Substitutions in an antibody against a rice ubiquitin-like domain

The target, the ubiquitin-like domain of rice phosphatidylinositol 4-kinase gamma 4: IVIFLAMPGVAPMPMRVLHSDSVASVKLRIQQFKGFVTTKQRLVFSGHELSLNNSHVRDYGLTDGNVLHLVVR

The starting antibody Fv: VH: EVQLVQSGAEVKKPGESLKISCKGSGYTFRWAFIGWVRQMPGKGLEWMGIIDFSDSDTRYSPSFQGQVTISADKSITTAYLQWSSLKASDTAMYYCARPDMLSDAMYWGQGTLVTVSS VL: DIVMTQTPLSSPVTLGQPASISCRSSQSLEHENAPPLLSWLQQRPGQPPRLLIYDVSNRASGVPDRFSGSGAGTDFTLKISRVEAEDVGVYYCMQSTFQPTTFGGGTKVEIK

The predicted pose of the binder on its target:
């Protein structure tokens, strides 16, 4: 699926995510491209934080074209 | 189709400045990332740094921080690698690469040979 | 920085025979249970590098199925099941799990 990663002050950017990808793997890819340390990343979808790093992204209900918000703490 | 076309080979003397380019085409580069890789003669690959075209955020590998400048011009989809004062040890092949968040692809330019000799 | 150590440095092989290239990282690339960001690149003589394998074991588009990757932790392997003449070149492992991205020293595959 393709989701849009929304960061403050930047237009949302597209990112390919497999339904089987873990939250941890998404955070690692964000670190690879943007440099934000994985432990400082907070990913939010529909008001709920993706807090379980070992969970699959699909367990939070993400589908193609959805927006995933990134907050860096 | 994504293509990365680099500027031509350069022959320079120590102390001179240089700016080489990497022009992208094929897909929108609004969300592109461009990295630079050095390959010294007869040696392996070294990651130098990366730039995000969307906001010009630039990150360097520690050994290259302060040694080169990476920049971009979004209006012509071009990334740059720049030295203010070349050294003989800068003699190498330099590649630009585009890792892609939307696919399993990684695109590479053809390389720019930089030769620095007195 | 993560040091990536490749062996062998040179792998002369007979056409049609397998080749195996090892890459060892100075620390585990298993981070927060995420899969390692470990890739394999091929650089044919006189050409830029080309992505073969990403995320340890996934073949990039257009890469023949005779190329396979495996591994975990600190130990990773690229295999070519049947070497062809076009496979001559230098192969590099590349890790992006930890910043900065680092490469192995390369393994030259050549036909004997």
């Amino acid at each position: 699926i393709v989701i849009f990663l929304a960061m403050p002050g930047v237009a949302p950017m597209p990112m390919r995510v497999l339904h089987s990808d873990s939250v941890a793997s998404v955070k690692l890819r964000i670190q690879q491209f943007k440099g934000f340390v994985t432990t400082k990343q907070r990913l939010v979808f529909s008001g709920h934080e993706l807090s379980l790093n070992n969970s699959h992204v699909r367990d939070y209900g993400l589908t193609d074209g959805n927006v995933l918000h990134l907050v860096v703490r | 189709e994504v293509q990365l076309v680099q500027s031509g080979a350069e022959v320079k003397k120590p102390g001179e400045s240089l700016k080489i380019s990497c022009k992208g085409s094929g897909y929108t580069f609004r969300w592109a990332f461009i990295g630079w890789v050095r390959q010294m003669p007869g040696k392996g690959l070294e990651w130098m740094g990366i730039i995000d075209f969307s906001d010009s955020d630039t990150r360097y590998s520690p050994s290259f921080q302060g040694q080169v400048t990476i920049s971009a011009d979004k209006s012509i989809t071009t990334a740059y690698l720049q030295w203010s004062s070349l050294k003989a040890s800068d003699t190498a092949m330099y590649y630009c690469a585009r890792p892609d968040m939307l696919s399993d692809a990684m695109y590479w330019g053809q390389g720019t040979l930089v030769t620095v000799s007195s | 920085d993560i040091v990536m150590t490749q062996t062998p440095l040179s792998s002369p092989v007979t056409l049609g025979q397998p080749a195996s290239i090892s890459c060892r990282s100075s620390q585990s690339l298993e981070h927060e249970n995420a899969p390692p960001l470990l890739s394999w690149l091929q650089q044919r003589p006189g050409q830029p590098p080309r992505l073969l394998i990403y995320d340890v074991s996934n073949r990039a588009s257009g890469v023949p199925d005779r190329f396979s990757g495996s591994g975990a932790g600190t130990d990773f392997t690229l295999k070519i099941s049947r070497v062809e003449a076009e496979d001559v070149g230098v192969y590099y492992c590349m890790q992006s799990t930890f910043q900065p991205t680092t490469f192995g020293g390369g393994t030259k595959v050549e036909i004997k």

Numbering is sequential along each chain. Antibody residues are marked heavy or light, and all others belong to the target.

The site spans a helix and a neighboring strand. The heavy chain covers a hydrophobic patch formed by Met13, Pro14, Met15 and Phe33, and surrounds Lys34 with aspartates. The light chain lies along the helix from Ala24 to Gln32. All structures and outcomes here are computed, not measured, with each substitution judged from a model of the complex.

1. What do heavy R59I, light N33Y and light A34W do together? The variant ranks far below the start, and the model cannot place it reliably. Heavy Arg59 hydrogen-bonds to the backbone of Gln32, Phe33 and Lys34, which an isoleucine side chain cannot do. Tryptophan may also crowd the space where light Ala34 meets Ala24, Ser25 and Leu28.

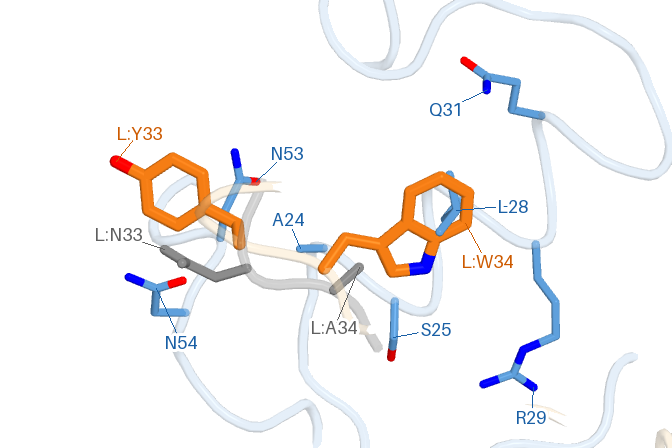
Light A34W and N33Y overlaid on the earlier pose near Ala24, Leu28 and Asn54, with old side chains gray, new ones orange and target residues blue. Dashes in these pictures mark polar contacts in a single prediction; only those that persist from model to model count as bonds in the text.

2. How about light N33Y, A34L and T97W? Predicted affinity decreases sharply, again without a dependable binding mode. Light Ala34 and light Thr97 both rest against Leu28, and light Asn33 against Asn54. Larger side chains may not fit there, though no single substitution can be blamed.

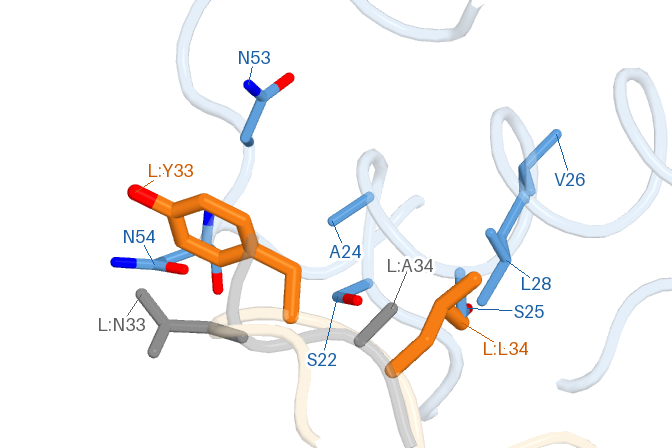
Light N33Y and A34L overlaid on the earlier pose near Ala24, Ser25, Leu28 and Asn54.

3. What follows from heavy F33Y? It scores below the start. Heavy Phe33 sits among target Met13, Phe33 and Lys34, where an added hydroxyl may be costly to bury. The variant's placement is too uncertain to confirm this.

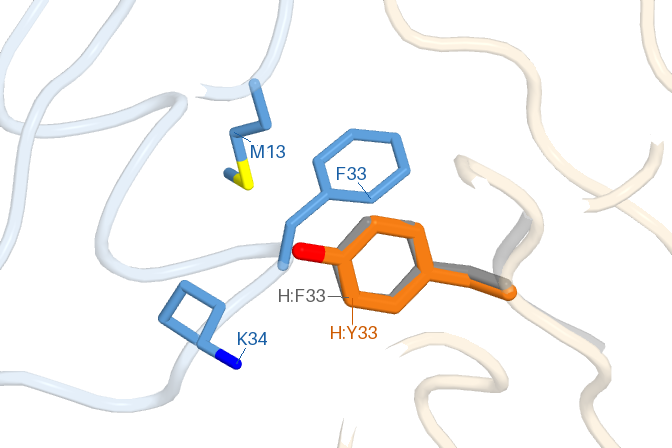
Heavy F33Y beside target Met13, Phe33 and Lys34.

4. How do heavy W31Y, heavy D100T and light E30Q fare? The variant ranks higher and becomes the best design so far. Heavy Tyr31 still lies on Met13 and Pro14, without tryptophan's hydrogen bond to the Pro12 backbone. Heavy position 100 only grazes target Phe33, and light position 30 has no lasting contact, before or after. Elsewhere, heavy Met101 reaches Arg29, light Glu32 meets Asn53 and light Asn33 hydrogen-bonds to Ser22, while heavy Leu102 leaves Val2. This comparison cannot divide the credit.

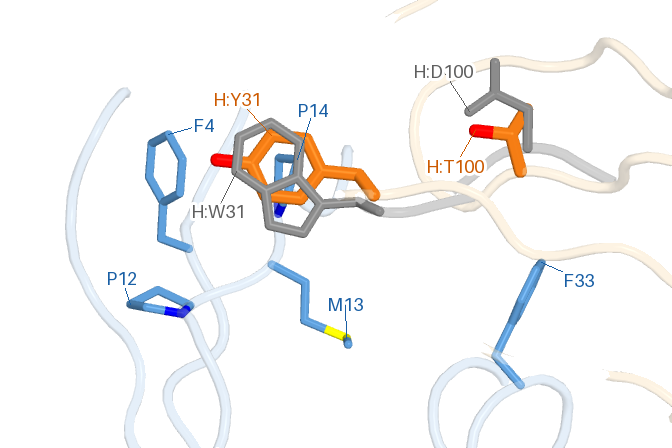
Heavy W31Y and D100T with target Pro12, Met13, Pro14 and Phe33.

5. What happens with heavy Y31V, heavy S103Y and light L37V? This is expected to be a weaker binder. Heavy Val31 keeps Pro14 but loses Met13, and light Val37 keeps Leu28 but loses Gln32. Heavy Tyr103 leans on Arg29, whereas serine only brushes Arg16, but that apparently does not offset the shorter valines.

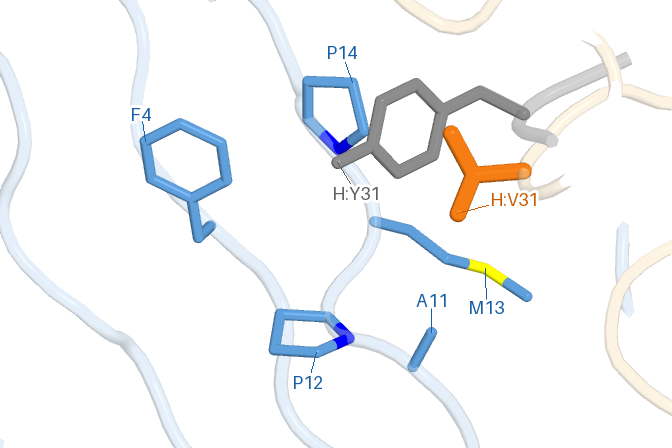
Heavy Y31V near Met13 and Pro14.

6. Does heavy T100I change the picture? Predicted affinity decreases. Both side chains hardly reach target Phe33, so the contacts offer no explanation. Trading a hydroxyl for more hydrocarbon may disturb the CDR-H3 loop itself.

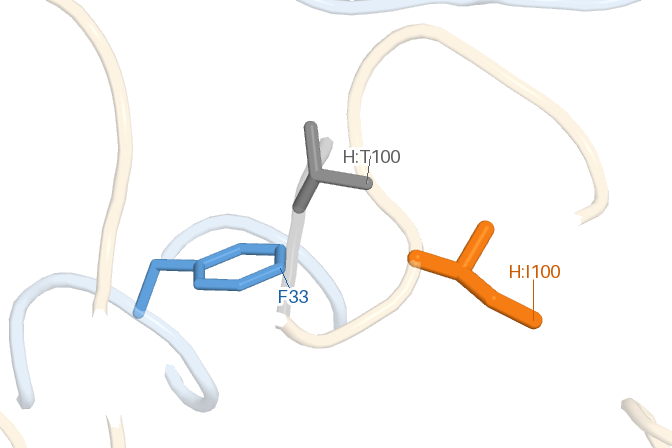
Heavy T100I next to target Phe33.

7. What does the reversal heavy Y31W do? The ranking is about the same, and tyrosine stays. Tryptophan recovers its hydrogen bond to the Pro12 backbone, and either ring covers Met13 and Pro14, suggesting that the bond adds little.

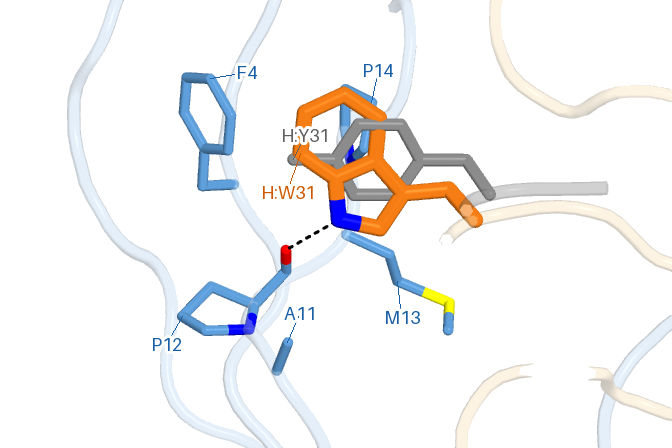
Heavy Y31W with Pro12, Met13 and Pro14.

8. How does light D55R fare? It scores above the best design so far and is kept. A salt bridge with Arg29 gives way to two positive charges close together, normally an unfavorable trade. Meanwhile the backbone of heavy Thr100 gains a hydrogen bond to Arg29, and heavy Met101 stops resting against that residue. Arg29 may settle better against CDR-H3, but the contacts do not fully explain the gain.

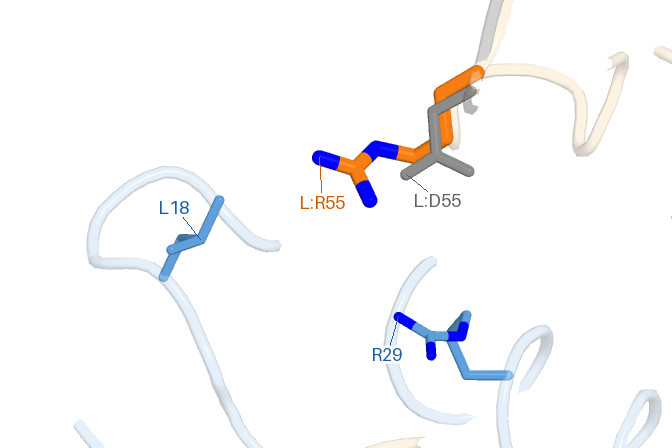
Light D55R near Leu18 and Arg29.

9. What if heavy T100D restores the starting residue? The variant ranks lower. Heavy Asp100 merely skims target Phe33, and the backbone hydrogen bond to Arg29 passes from heavy position 100 to heavy Met101. Since threonine outranks both aspartate and isoleucine, the loop may prefer a small, polar, uncharged residue here.

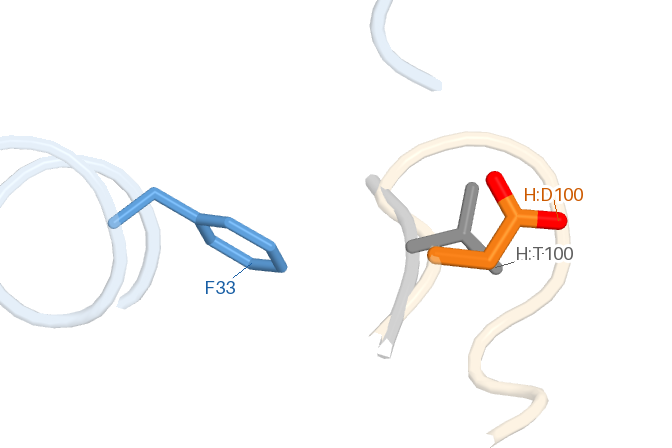
Heavy T100D beside target Phe33.

10. What comes of heavy P99S? Predicted affinity increases, and the serine is carried forward. It touches target Phe33 as proline does, but allows a freer backbone, which may let CDR-H3 seat better. The heavy Met101 backbone gains a hydrogen bond to Arg29, heavy Leu102 regains Val2, and light Arg55 is no longer close to Arg29. Heavy Tyr31 loses Met13.

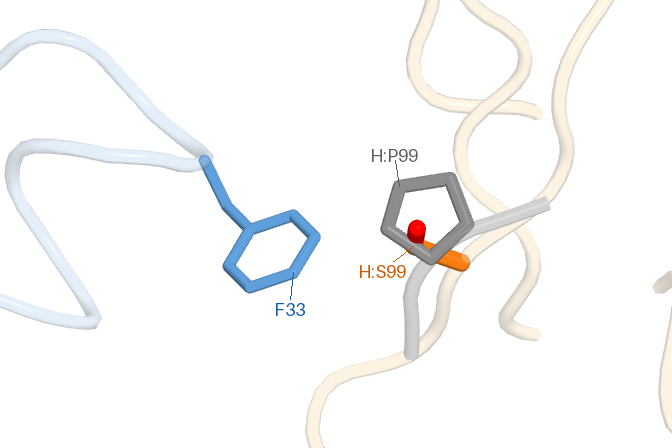
Heavy P99S with target Phe33.

11. And heavy F33S? It ranks below the best design so far. Serine retains target Phe33 but misses Met13 and Lys34, and heavy Arg59 loses hydrogen bonds to the backbone of Gln32 and Lys34. New contacts of light His31 with Ala24 and light Gln99 with Gln32 seem insufficient to compensate. Together with the tyrosine result, this suggests a need for a large, wholly nonpolar side chain.

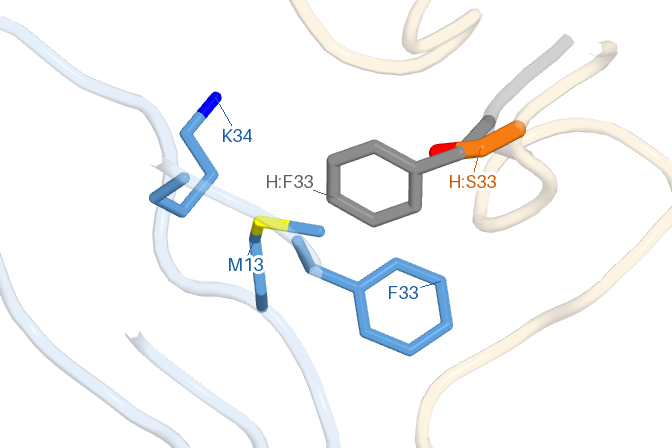
Heavy F33S among target Met13, Phe33 and Lys34.

12. Does light Q99N make a difference? Predicted affinity holds roughly steady, and glutamine remains. Both amides hydrogen-bond to the Gln31 backbone, so the shorter one appears to reach far enough.

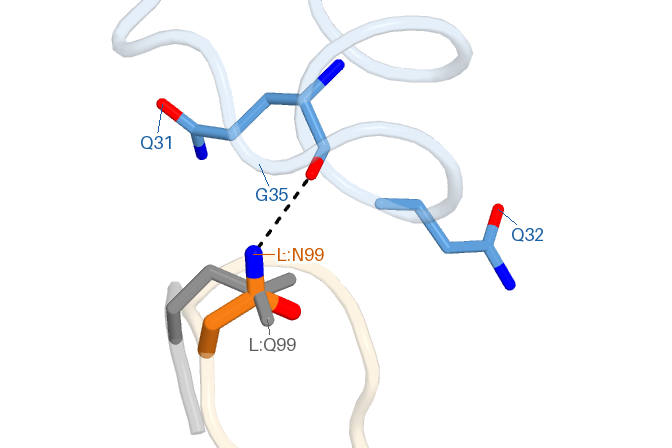
Light Q99N near Gln31, Gln32 and Gly35.

13. How does heavy Y31W do now that light Arg55 and heavy Ser99 are present? It scores about level and is not adopted. Tyrosine now touches only Pro14, and tryptophan adds Met13 without evident benefit.

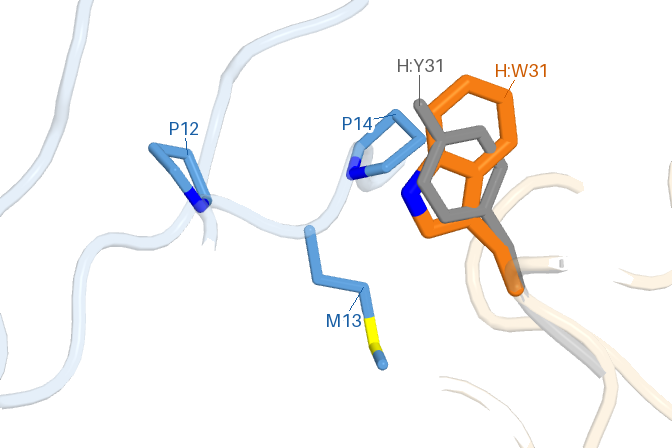
Heavy Y31W alongside Pro12, Met13 and Pro14.

14. What about light E32N? The ranking hardly moves, so glutamate stays. Asparagine keeps Ala24 and gives up Asn53, suggesting that neither this contact nor the negative charge contributes much.

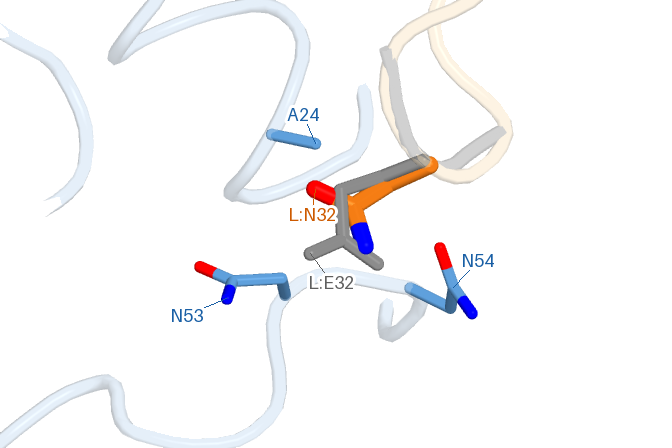
Light E32N with Ala24, Asn53 and Asn54.

15. What is the effect of heavy D55E? The variant is expected to bind about as well, and aspartate is retained. Glutamate still touches Val10 but loses the salt bridge to Lys34. Heavy Asp52 and heavy Asp57 also pair with that lysine, which may cushion the loss.

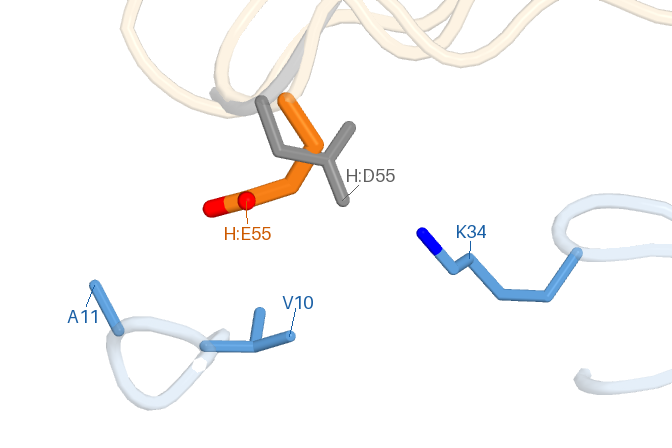
Heavy D55E near Val10 and Lys34.

16. Where do heavy T100S, heavy L102W and light L37F lead? The variant scores far below the best design so far. Heavy Trp102 keeps Pro14 and Met15 but loses Val2, light Phe37 adds Arg29 to Leu28 and Gln32, and heavy Ser100 remains marginal. Heavy Tyr31 and heavy Met101 gain contacts, yet heavy Arg59 loses Gly35 and its hydrogen bonds to the backbone of Gln32 and target Phe33. The bulkier rings may shift the antibody off the helix end, though the substitutions cannot be judged separately.

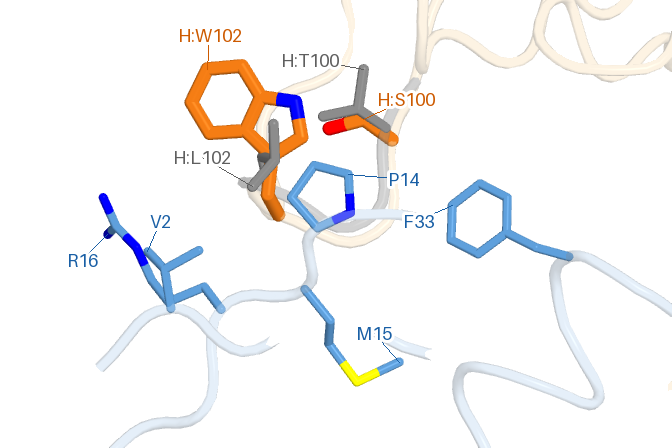
Heavy L102W and T100S with target Val2, Pro14, Met15 and Phe33.

17. How do heavy Y31W, heavy A105S and light Q99N combine? Predicted affinity is essentially unchanged, and none is kept. Heavy Trp31 adds Met13, light Asn99 preserves the bond to Gln31, and neither residue at heavy position 105 steadily engages the target. Heavy Arg59 loses its bond to the Lys34 backbone.

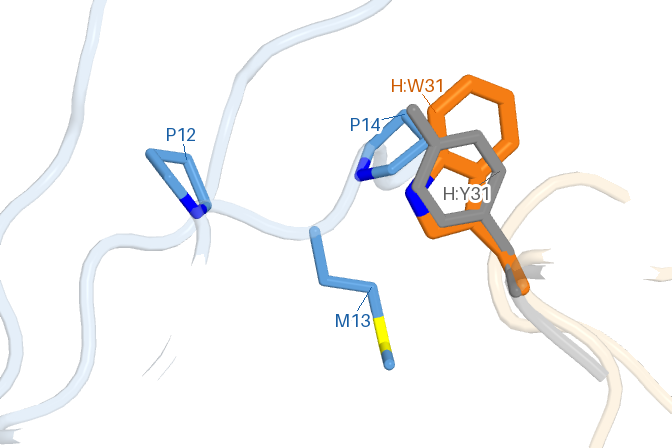
Heavy Y31W next to Pro12, Met13 and Pro14.

18. What does light E32R bring? It ranks about even, leaving the best design so far in place. Arginine meets Ala24 and Asn53 just as glutamate does. With acidic, neutral and basic residues faring alike, charge seems unimportant here.

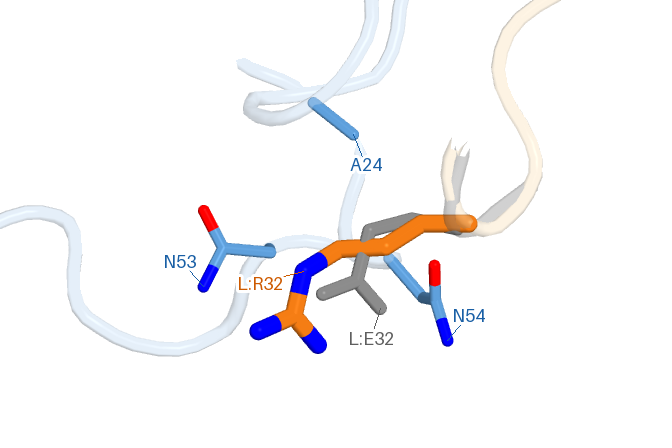
Light E32R beside Ala24, Asn53 and Asn54.

The best design overall carries heavy W31Y, D100T and P99S with light E30Q and D55R. It ranks far above the start, and its interface is predicted with confidence.

Its sequence: VH: EVQLVQSGAEVKKPGESLKISCKGSGYTFRYAFIGWVRQMPGKGLEWMGIIDFSDSDTRYSPSFQGQVTISADKSITTAYLQWSSLKASDTAMYYCARSTMLSDAMYWGQGTLVTVSS VL: DIVMTQTPLSSPVTLGQPASISCRSSQSLQHENAPPLLSWLQQRPGQPPRLLIYRVSNRASGVPDRFSGSGAGTDFTLKISRVEAEDVGVYYCMQSTFQPTTFGGGTKVEIK

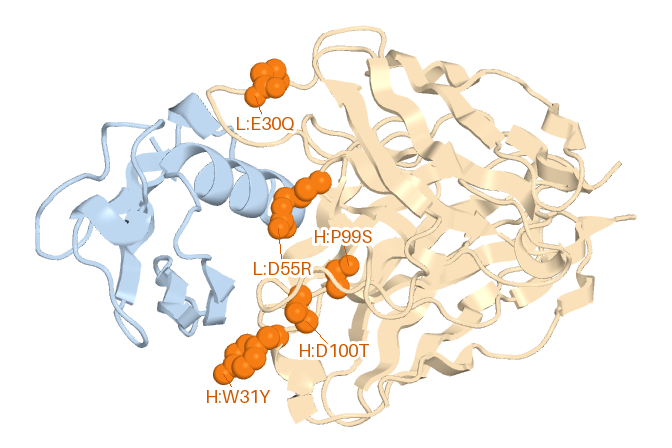
The whole final complex, with the target pale blue, the antibody pale orange and side chains that differ from the start as orange spheres.

What, then, does this target want from a binder? The predictions favor nonpolar cover for its hydrophobic patch: heavy Phe33 and heavy Met101 against target Met13 and Phe33, heavy Leu102 against Val2, Pro14 and Met15, and tyrosine or tryptophan at heavy position 31 over Pro14. At the helix end, the favored design has acidic side chains around Lys34 and heavy Arg59 bonded to the target backbone.

In CDR-H3, the predictions favor small polar residues, heavy Ser99 and heavy Thr100, with the loop backbone meeting Arg29. They also prefer arginine to aspartate at light position 55, despite the lost salt bridge. Light position 32 tolerates either charge, and light position 99 either amide.

They disfavor tyrosine or serine at heavy position 33, and isoleucine or aspartate at heavy position 100. Less certainly, because the evidence comes from combined substitutions, they argue against removing heavy Arg59, shortening heavy Tyr31 and light Leu37, or adding bulk at heavy position 102 and where the light chain lies along the helix.